Target, a bacterial GNAT family protein: MLTLTPSTPQDLPHILAAEAADDTAPFILPWPREQHLAAMADPDCAHWAIRQADTGAWLGFVMLFGLNSPHRAIELRRIVCAQKGAGLGRAALQAVMAQAFGPLNAHRLWLDVKTNNARAYHLYRAVGFIEEGVLRDCLREGDGFASLRVMSLLERDPAAQPFRLSC

Starting nanobody, numbered sequentially along the chain: QVQLQESGGGLVQPGGSLRLSCIASGRTSDDFIYGWFRQVPGKERTFVSGISGDGDYTYYVNSVKGRFTISRDRAKNTVYLQMNSLKPEDTAVYYCAAKGPFGRYDYWGQGTQVTVSS

Structure prediction before any mutation:
């Protein structure tokens, strides 16, 4: 069981370490401390800690952008779990979907994922995200290039319906 | 759950200074993010500056960097905006705000008018 709470500057050592971890770093570009701090204050960004509900233990973090989009389109920019496996990624993603389609009133929740990140792609598909296309060679990586899949979930989609406001 | 009350607005000449105050009451915390916004008539409210609840981390939009200073007195639950070197384009209603649990600035004061004119 987990909760999402606003990140604080005291979470930064955990955030920076999780971004630098061997099983995360190939798939995301780490942000410097100052960029995370700016995101915490940014009115268009939600920066959340993922915590174990019982103990308060830090399990990872989430960043959403576009909270004030006139199009009600919110980007899941980053979701990083400190431990892999055991359903933590799925549980965290479902908690994000609940916030996005509930209190944040998103019409569209979208993301991109590297085409070589099969694990993340299958997770997003399993919770109901639909692929919209591939941005070909949009990232330089070393002496080559990487592509991103763009995926989305709309508030009318069956997977999002349970998270629409009920009270 | 948090109530915010601004004060300190007024009329000032270009180059002058004002200090805005925002008293927070109700449920307050060092974990909140507080901010100042401003609104010119006919335009949308825009972000000016933010501060962490412990006061250690501040953020400013480029147009006010070096002129405005945000701070927080934790004992008084008060957020300040010290505005120096004021320009006519700083004329606006200034709002204090706090981020809610969903990552938006959900808690707002009623606003205080700042007018910069000769």
């Amino acid at each position: 069981m987990l909760t999402l709470t606003p990140s604080t500057p005291q979470d930064l050592p955990h955030i920076l370490a999780a971004e630098a971890a061997d099983d995360t770093a190939p798939f995301i570009l780490p942000w410097p401390r100052e960029q995370h701090l700016a995101a915490m204050a940014d009115p268009d960004c939600a920066h959340w800690a993922i915590r174990q509900a019982d103990t308060g233990a830090w399990l990872g973090f989430v960043m959403l952008f576009g909270l004030n989009s006139p199009h009600r389109a919110i980007e899941l920019r980053r979701i990083v779990c400190a431990q892999k496996g055991a359903g933590l990624g799925r549980a965290a993603l479902q908690a994000v979907m609940a916030q996005a389609f509930g209190p944040l009133n998103a019409h569209r929740l979208w993301l991109d994922v590297k085409t070589n990140n099969a694990r993340a792609y299958h997770l997003y598909r399993a919770v109901g995200f639909i692929e919209e296309g591939v941005l070909r060679d949009c990232l330089r990586e070393g002496d080559g290039f990487a592509s991103l899949r763009v995926m989305s979930l709309l508030e009318r989609d069956p997977a999002a319906q349970p998270f629409r406001l009920s009270c | 759950q948090v109530q915010l009350q601004e004060s300190g607005g007024g009329l000032v000449q270009p180059g002058g200074s004002l200090r805005l105050s925002c008293i927070a009451s109700g449920r307050t915390s060092d974990d909140f993010i507080y901010g100042w916004f401003r609104q010119v008539p006919g335009k949308e409210r825009t972000f000016v500056s933010g501060i962490s609840g412990d006061g250690d981390y501040t953020y400013y939009v480029n147009s006010v960097k070096g002129r405005f200073t945000i701070s927080r007195d934790r004992a008084k639950n008060t957020v300040y905006l010290q505005m120096n070197s004021l320009k006519p384009e700083d004329t606006a209603v200034y709002y204090c705000a706090a981020k809610g649990p969903f990552g938006r600035y959900d808690y707002w004061g009623q606003g205080t008018q700042v007018t910069v004119s000769s």

All structures and binding changes described here are predictions of a computational model, not experimental observations.

## Variant 1: K99H

K99H replaced the binder's Lys99, a CDR3 residue that hydrogen-bonded to the backbone of the target's Met40, Asp42 and Cys45. The variant was a far poorer predicted binder, and the starting design remained the template, the design on which further changes were made. The model could not place the variant reliably. Lysine's flexible, charged tip suits the backbone carbonyls exposed where a helix ends, and a short, stiff histidine probably could not reach them all.

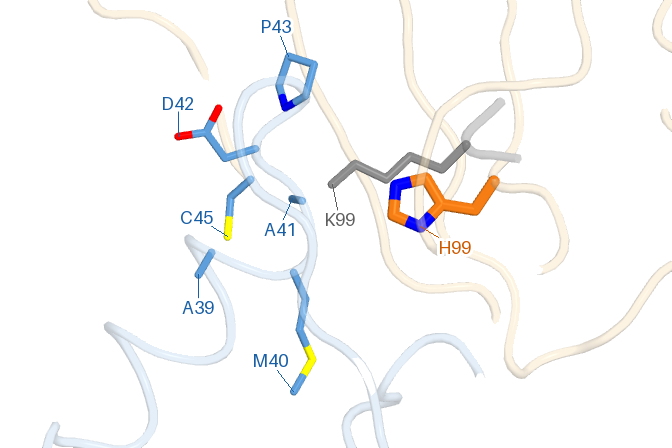
K99H beside the target's Met40, Asp42 and Cys45, with the old side chain in gray, the new one in orange and target residues in blue. In every panel, a dashed line is a polar contact in that particular model; some don't hold up in repeat predictions, and the text doesn't count them.

## Variant 2: G100K

G100K added a long, charged side chain to CDR3, where Gly100 had only grazed the target's Pro6. By the score, it was far inferior to the template. No dependable binding geometry emerged. So faint an original contact explains little, though the loop may need glycine's compactness or backbone freedom.

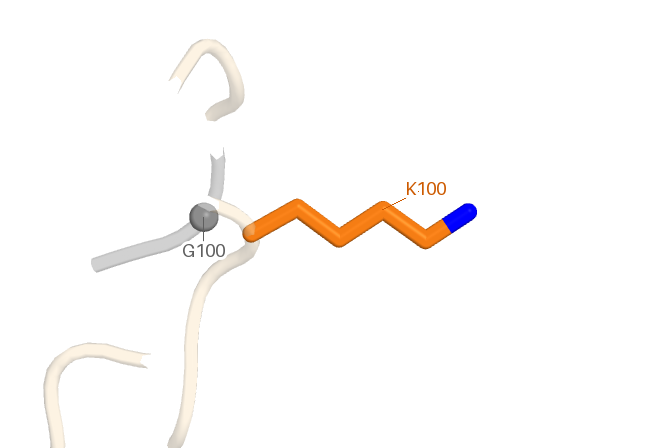
G100K, with no target residue near enough to be drawn.

## Variant 3: I33V

I33V shortened the CDR1 residue that rested against the target's Ala41. This gave a better predicted binder, which became the template. Val33 kept the contact, and the binder's Lys99 now also lay against Ala41. Removing one carbon may have let the neighboring side chains settle more closely around the end of the target helix.

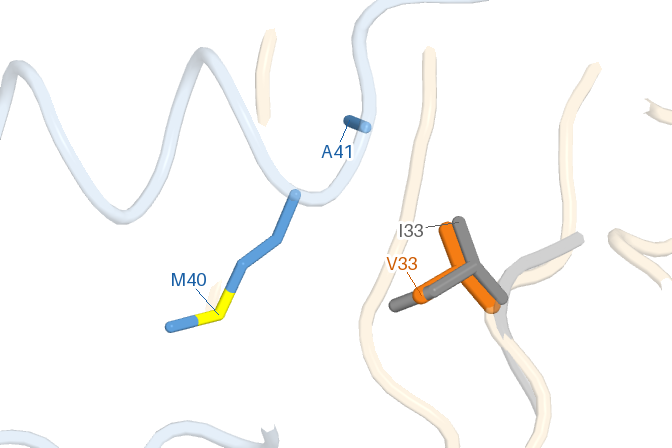
I33V near the target's Met40 and Ala41.

## Variant 4: P101V

P101V replaced a CDR3 proline that lightly brushed the target's Pro6 and Trp48. The variant was inferior by the score and was dropped. The backbone of Val101 hydrogen-bonded to Trp48, but the binder's Lys99 lost its contact with Ala41, and its Phe102 lost the target's Gln99. Proline's ring may have held the loop in a shape worth more than the new bond.

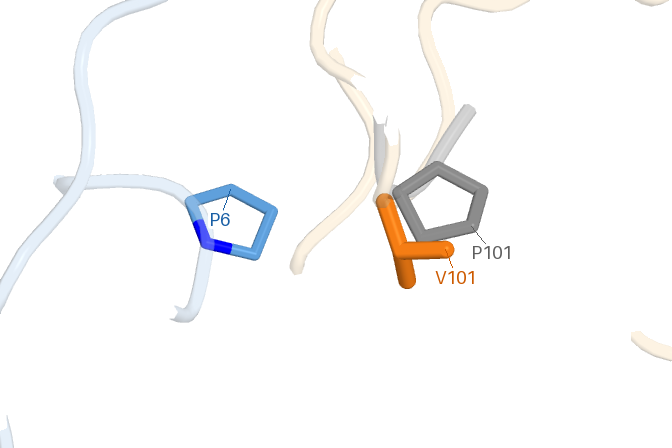
P101V next to the target's Pro6.

## Variant 5: G103R

G103R put arginine in place of the binder's Gly103, a CDR3 residue in marginal contact with the target's Pro43, Cys45, Ala46, Trp48 and Leu67. The result was a much poorer predicted binder than the template. Its position on the target was uncertain. With so much target surface around the glycine, there was probably no room for a large side chain.

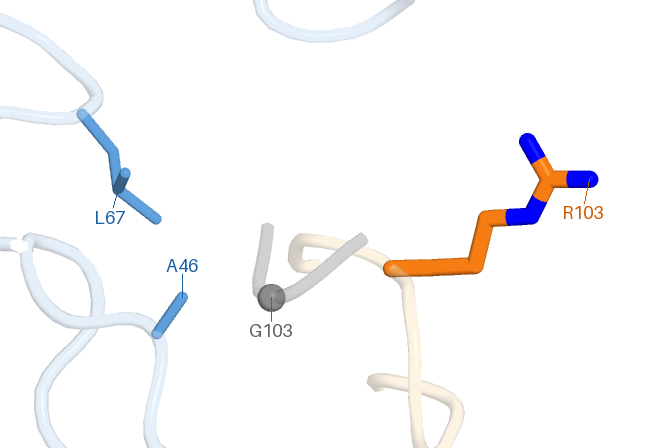
G103R laid onto the earlier design's pose, with the target's Ala46 and Leu67.

## Variant 6: K99Q

K99Q exchanged the binder's Lys99, which bonded to the backbone of the target's Met40, Asp42 and Cys45 and touched Ala41, for a neutral amide. The score placed this variant far below the template. The model found no convincing complex. Glutamine can donate hydrogen bonds, but it is shorter and uncharged, so polarity alone seemed insufficient here.

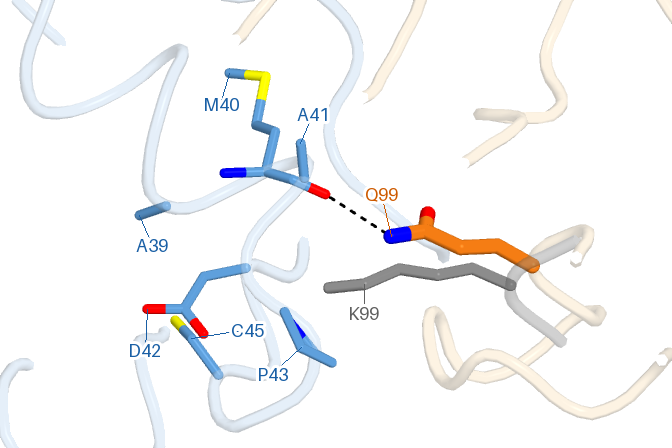
K99Q among the target's Met40, Ala41, Asp42 and Cys45.

## Variant 7: R104G

R104G removed the side chain of the binder's Arg104 in CDR3, which lay against the target's Leu67 and Leu104 and hydrogen-bonded to the backbone of both. This variant was a far poorer predicted binder and was set aside. It could not be positioned with confidence. Arginine offers a nonpolar stem for the leucines and a polar tip for their backbone. Glycine offers neither and may also have loosened the loop.

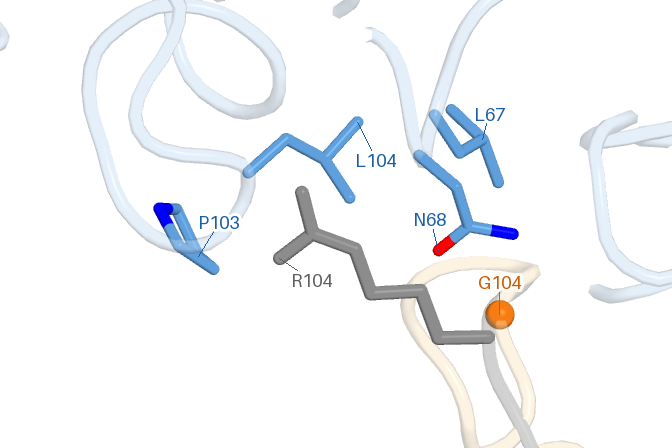
R104G beside the target's Leu67, Asn68, Pro103 and Leu104.

## Variant 8: K99W

K99W placed a large aromatic ring where the binder's Lys99 touched the target's Ala41 and bonded to the backbone around it. The variant was far inferior by the score, and the template kept lysine. No reliable pose was found. Histidine, glutamine and tryptophan can all donate a hydrogen bond, so their shared result suggested that the site needs a slender side chain ending in a positive charge.

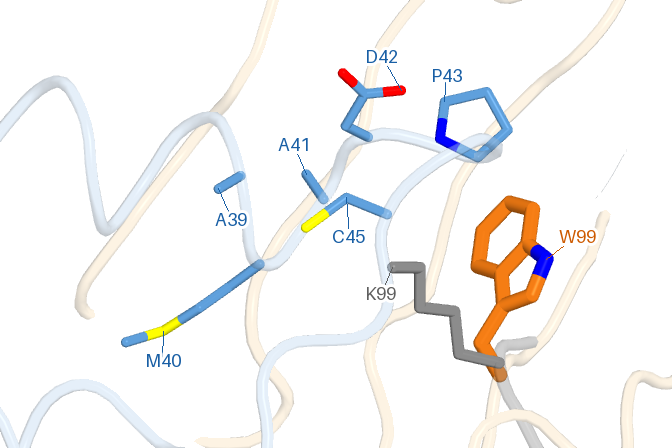
K99W laid onto the earlier design's pose, with the target's Met40, Asp42 and Cys45.

## Variant 9: Y59W

Y59W enlarged the CDR2 aromatic residue that sat against the target's Ala38. The variant was a far better predicted binder and became the template, carrying I33V with it. Trp59 lay against the target's Leu37 and Ala41 and hydrogen-bonded to the Leu37 backbone. The indole probably suits this helix because its broad face covers nonpolar surface while its NH can reach a carbonyl.

The rest of the interface shifted too. The binder's Asp31 gained contact with Pro6 and its Lys99 with Met40, while its Pro101 backbone bonded to Trp48. Its Phe47 left Pro43, its Phe102 left the target's Gln99, and its Arg104 lost the bond to Leu67.

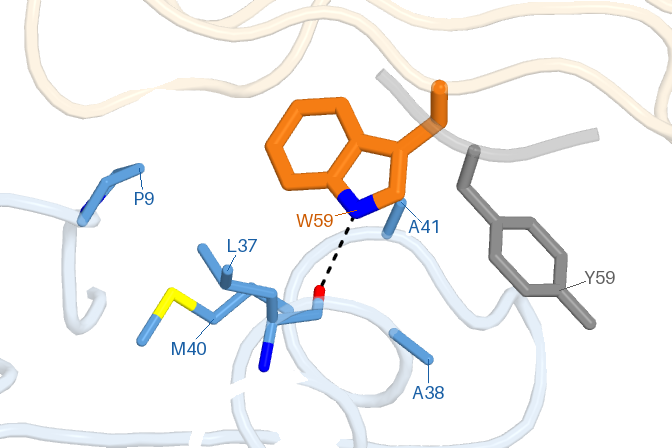
Y59W against the target's Leu37, Ala38 and Ala41.

## Variant 10: Y57K

Y57K replaced the binder's Tyr57 in CDR2, whose ring rested on the target's Pro9 and Leu37. By the score, the new template was far superior to this variant. The model gave no trustworthy arrangement of the two proteins. Proline and leucine form a nonpolar patch that suits a flat ring, and a flexible, charged lysine was probably a poor cover for it.

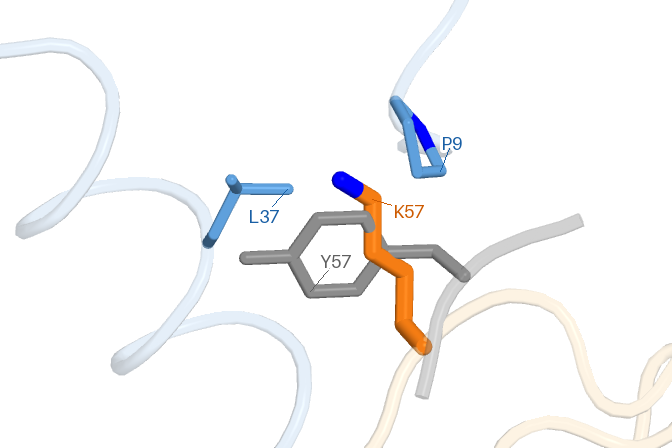
Y57K beside the target's Pro9 and Leu37.

## Variant 11: W59M

W59M substituted a flexible nonpolar chain for the binder's Trp59, which covered the target's Leu37 and Ala41 and bonded to the Leu37 backbone. It produced a much poorer predicted binder, so tryptophan stayed. Met59 touched the target's Ala38, Ala41 and Asp42 but lost Leu37 entirely, and the shifts elsewhere that had accompanied Y59W were reversed. Neither tyrosine nor methionine had engaged Leu37, which pointed to the indole's shape and hydrogen bond as the likely advantage.

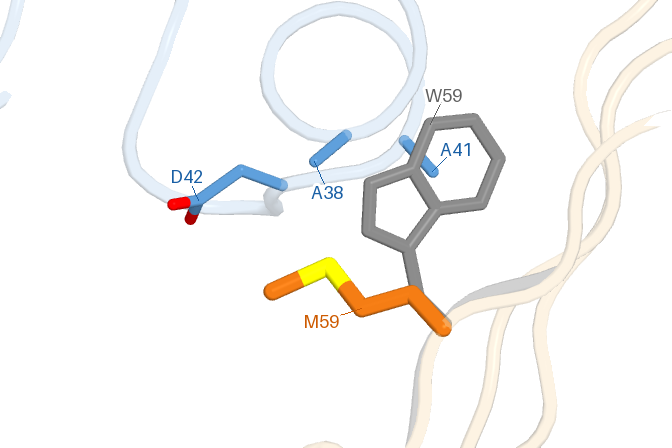
W59M with the target's Ala38, Ala41 and Asp42, the old binder laid onto the new pose.

## Variant 12: Y105M

Y105M changed the binder's Tyr105 in CDR3, which hydrogen-bonded to the backbone of the target's Ala41 and lay against Ala41 and Pro43. The variant proved far inferior to the template by the score. Its placement was unreliable. Methionine keeps some nonpolar bulk but lacks the ring and hydroxyl, either of which may have been needed.

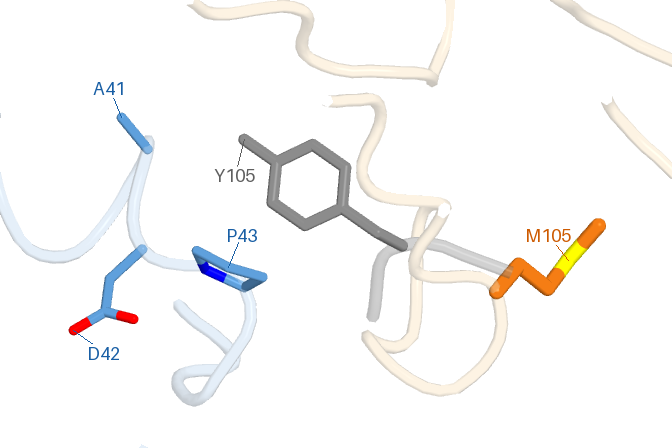
Y105M near the target's Ala41, Asp42 and Pro43.

## Variant 13: Y105L

Y105L put a branched nonpolar side chain in place of the same tyrosine, the binder's contact with the target's Ala41 and Pro43. This too was a far poorer predicted binder and was discarded. The model settled on no credible complex. Leucine is shorter and its side chain cannot hydrogen-bond, reinforcing the idea that hydrophobicity alone was not enough.

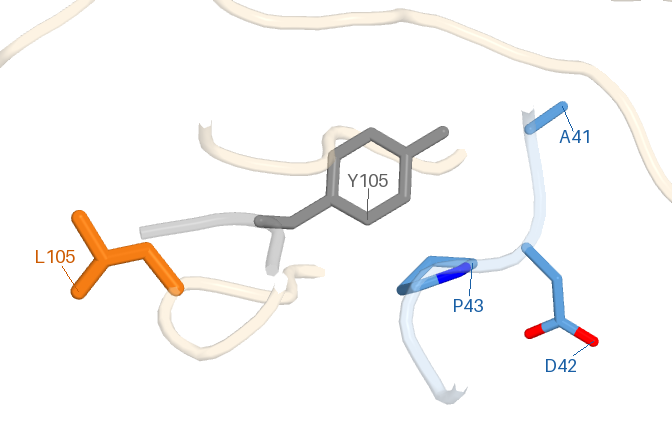
Y105L with the target's Ala41, Asp42 and Pro43.

## Variant 14: F32I

F32I altered the binder's Phe32, a CDR1 residue without a consistent target contact. The variant was inferior by the score and was not kept. Ile32 made no stable contact either, yet the binder's Asp31, Lys99 and Pro101 lost their links to the target's Pro6, Met40 and Trp48, respectively. New contacts from the binder's Phe47 to Pro43, Tyr57 to Arg33 and Trp59 to Ala38 did not compensate. Phe32 may support the binding loops from within the nanobody.

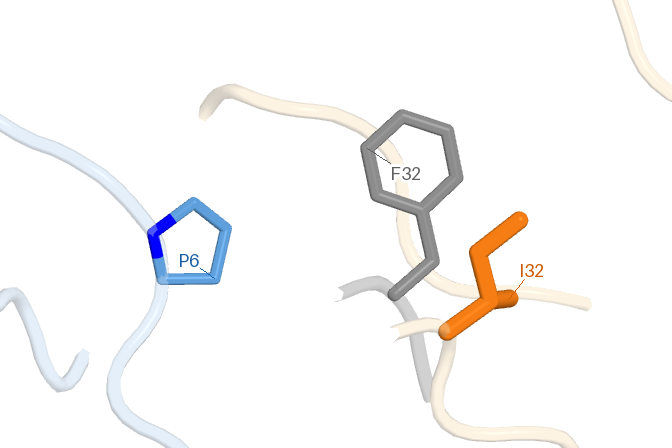
F32I with the target's Pro6.

## Variant 15: F102Y

F102Y added a hydroxyl to the binder's Phe102, a CDR3 residue resting against the target's Pro103. The variant was about equal by the score, and the template was unchanged. Tyr102 kept that contact and also reached the target's Gln99. The hydroxyl was apparently tolerated but added little.

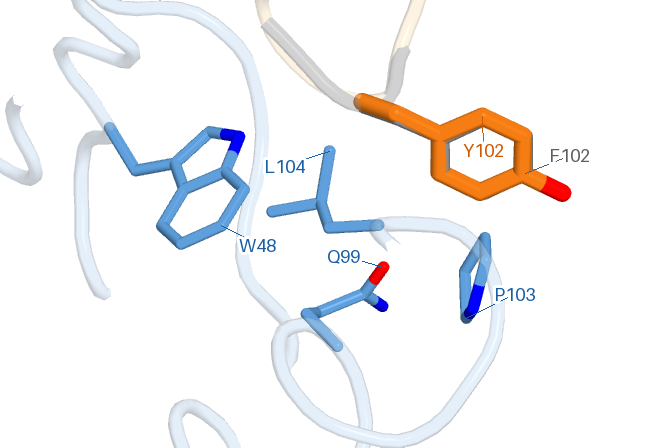
F102Y among the target's Trp48, Gln99, Pro103 and Leu104.

## Variant 16: F102L

F102L exchanged the same ring, still against the target's Pro103, for a smaller aliphatic side chain. The variant was superior by the score and became the template, retaining I33V and Y59W. Leu102 touched both Pro103 and Leu104 of the target, and its backbone hydrogen-bonded to Trp48. The binder's Pro101 gave up its own bond to Trp48, and its Asp31 lost Pro6. Leucine probably fitted this nonpolar recess more snugly than either aromatic residue.

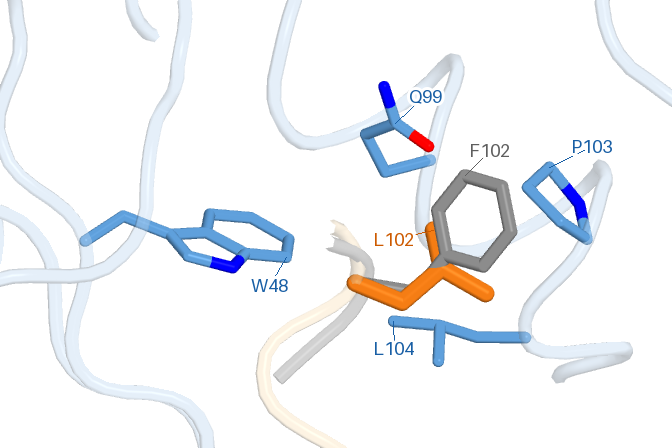
F102L beside the target's Trp48, Gln99, Pro103 and Leu104.

## Variant 17: Y105E

Y105E introduced a negative charge where the binder's Tyr105 bonded to the target's Ala41 backbone and touched Ala41 and Pro43. Compared with the template, it was a far poorer predicted binder. No well-defined complex resulted. Charged glutamate cannot donate a hydrogen bond to a carbonyl, and the target's Asp42 may repel it. Like methionine and leucine, it lacked tyrosine's pairing of ring and donor.

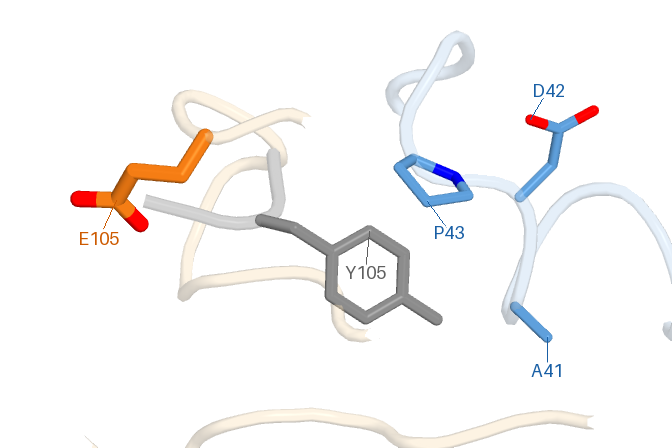
Y105E close to the target's Ala41, Asp42 and Pro43.

## Variant 18: D54I

D54I made the binder's Asp54, a CDR2 residue hydrogen-bonded to the target's Gln10, nonpolar. The variant was a comparable predicted binder, and the template kept aspartate. Ile54 lay against Gln10 without the bond. Either the bond contributed little or the new packing offset its loss.

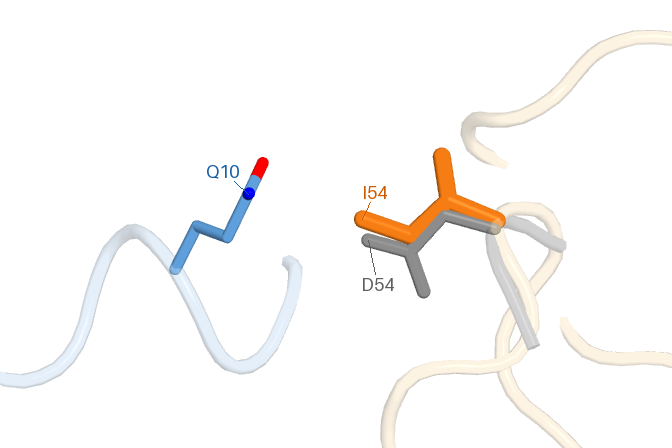
D54I next to the target's Gln10.

## What the predictions favor

The best design was variant 16, which combined I33V, Y59W and F102L. It was a far better predicted binder than the starting nanobody, with a confidently modelled interface.

Final sequence: QVQLQESGGGLVQPGGSLRLSCIASGRTSDDFVYGWFRQVPGKERTFVSGISGDGDYTWYVNSVKGRFTISRDRAKNTVYLQMNSLKPEDTAVYYCAAKGPLGRYDYWGQGTQVTVSS

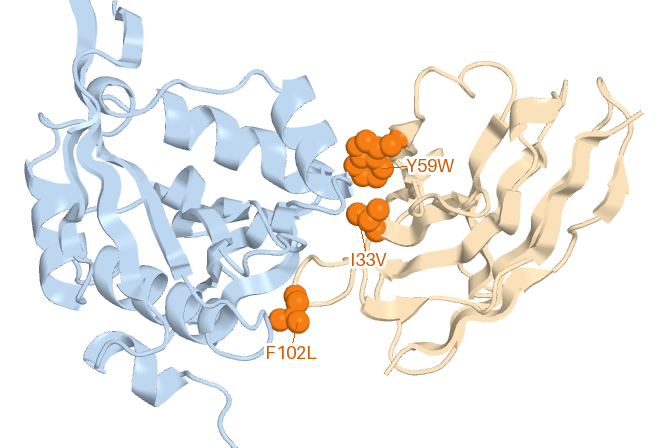
The final complex, with the target in pale blue, the binder in pale orange and the side chains that differ from the start as orange spheres.

The predictions favor a binder that grips the target's Leu37 to Ala41 helix and the loop after it, largely through backbone hydrogen bonds backed by nonpolar contact. On the binder, that means lysine at 99 for the backbone of Met40, Asp42 and Cys45, tyrosine at 105 for Ala41 and Pro43, and tryptophan at 59 for Leu37 and Ala41. Tyrosine at 57 covers the target's Pro9 and Leu37, and valine is preferred to isoleucine at 33.

At the neighboring patch, the predictions favor the binder's Leu102 against the target's Pro103 and Leu104. They also favor its Arg104 against the target's Leu67 and Leu104, although that arginine's hydrogen bonds were absent from the final model. Binder position 54 accepts either aspartate or isoleucine.

The predictions argue against replacing the binder's Lys99, giving up the rings at 57, 59 or 105, or stripping the side chain from 104. They also disfavor long, charged residues at Gly100 and Gly103, and the changes tried at Pro101 and Phe32, which may shape the binding loops while making little direct contact.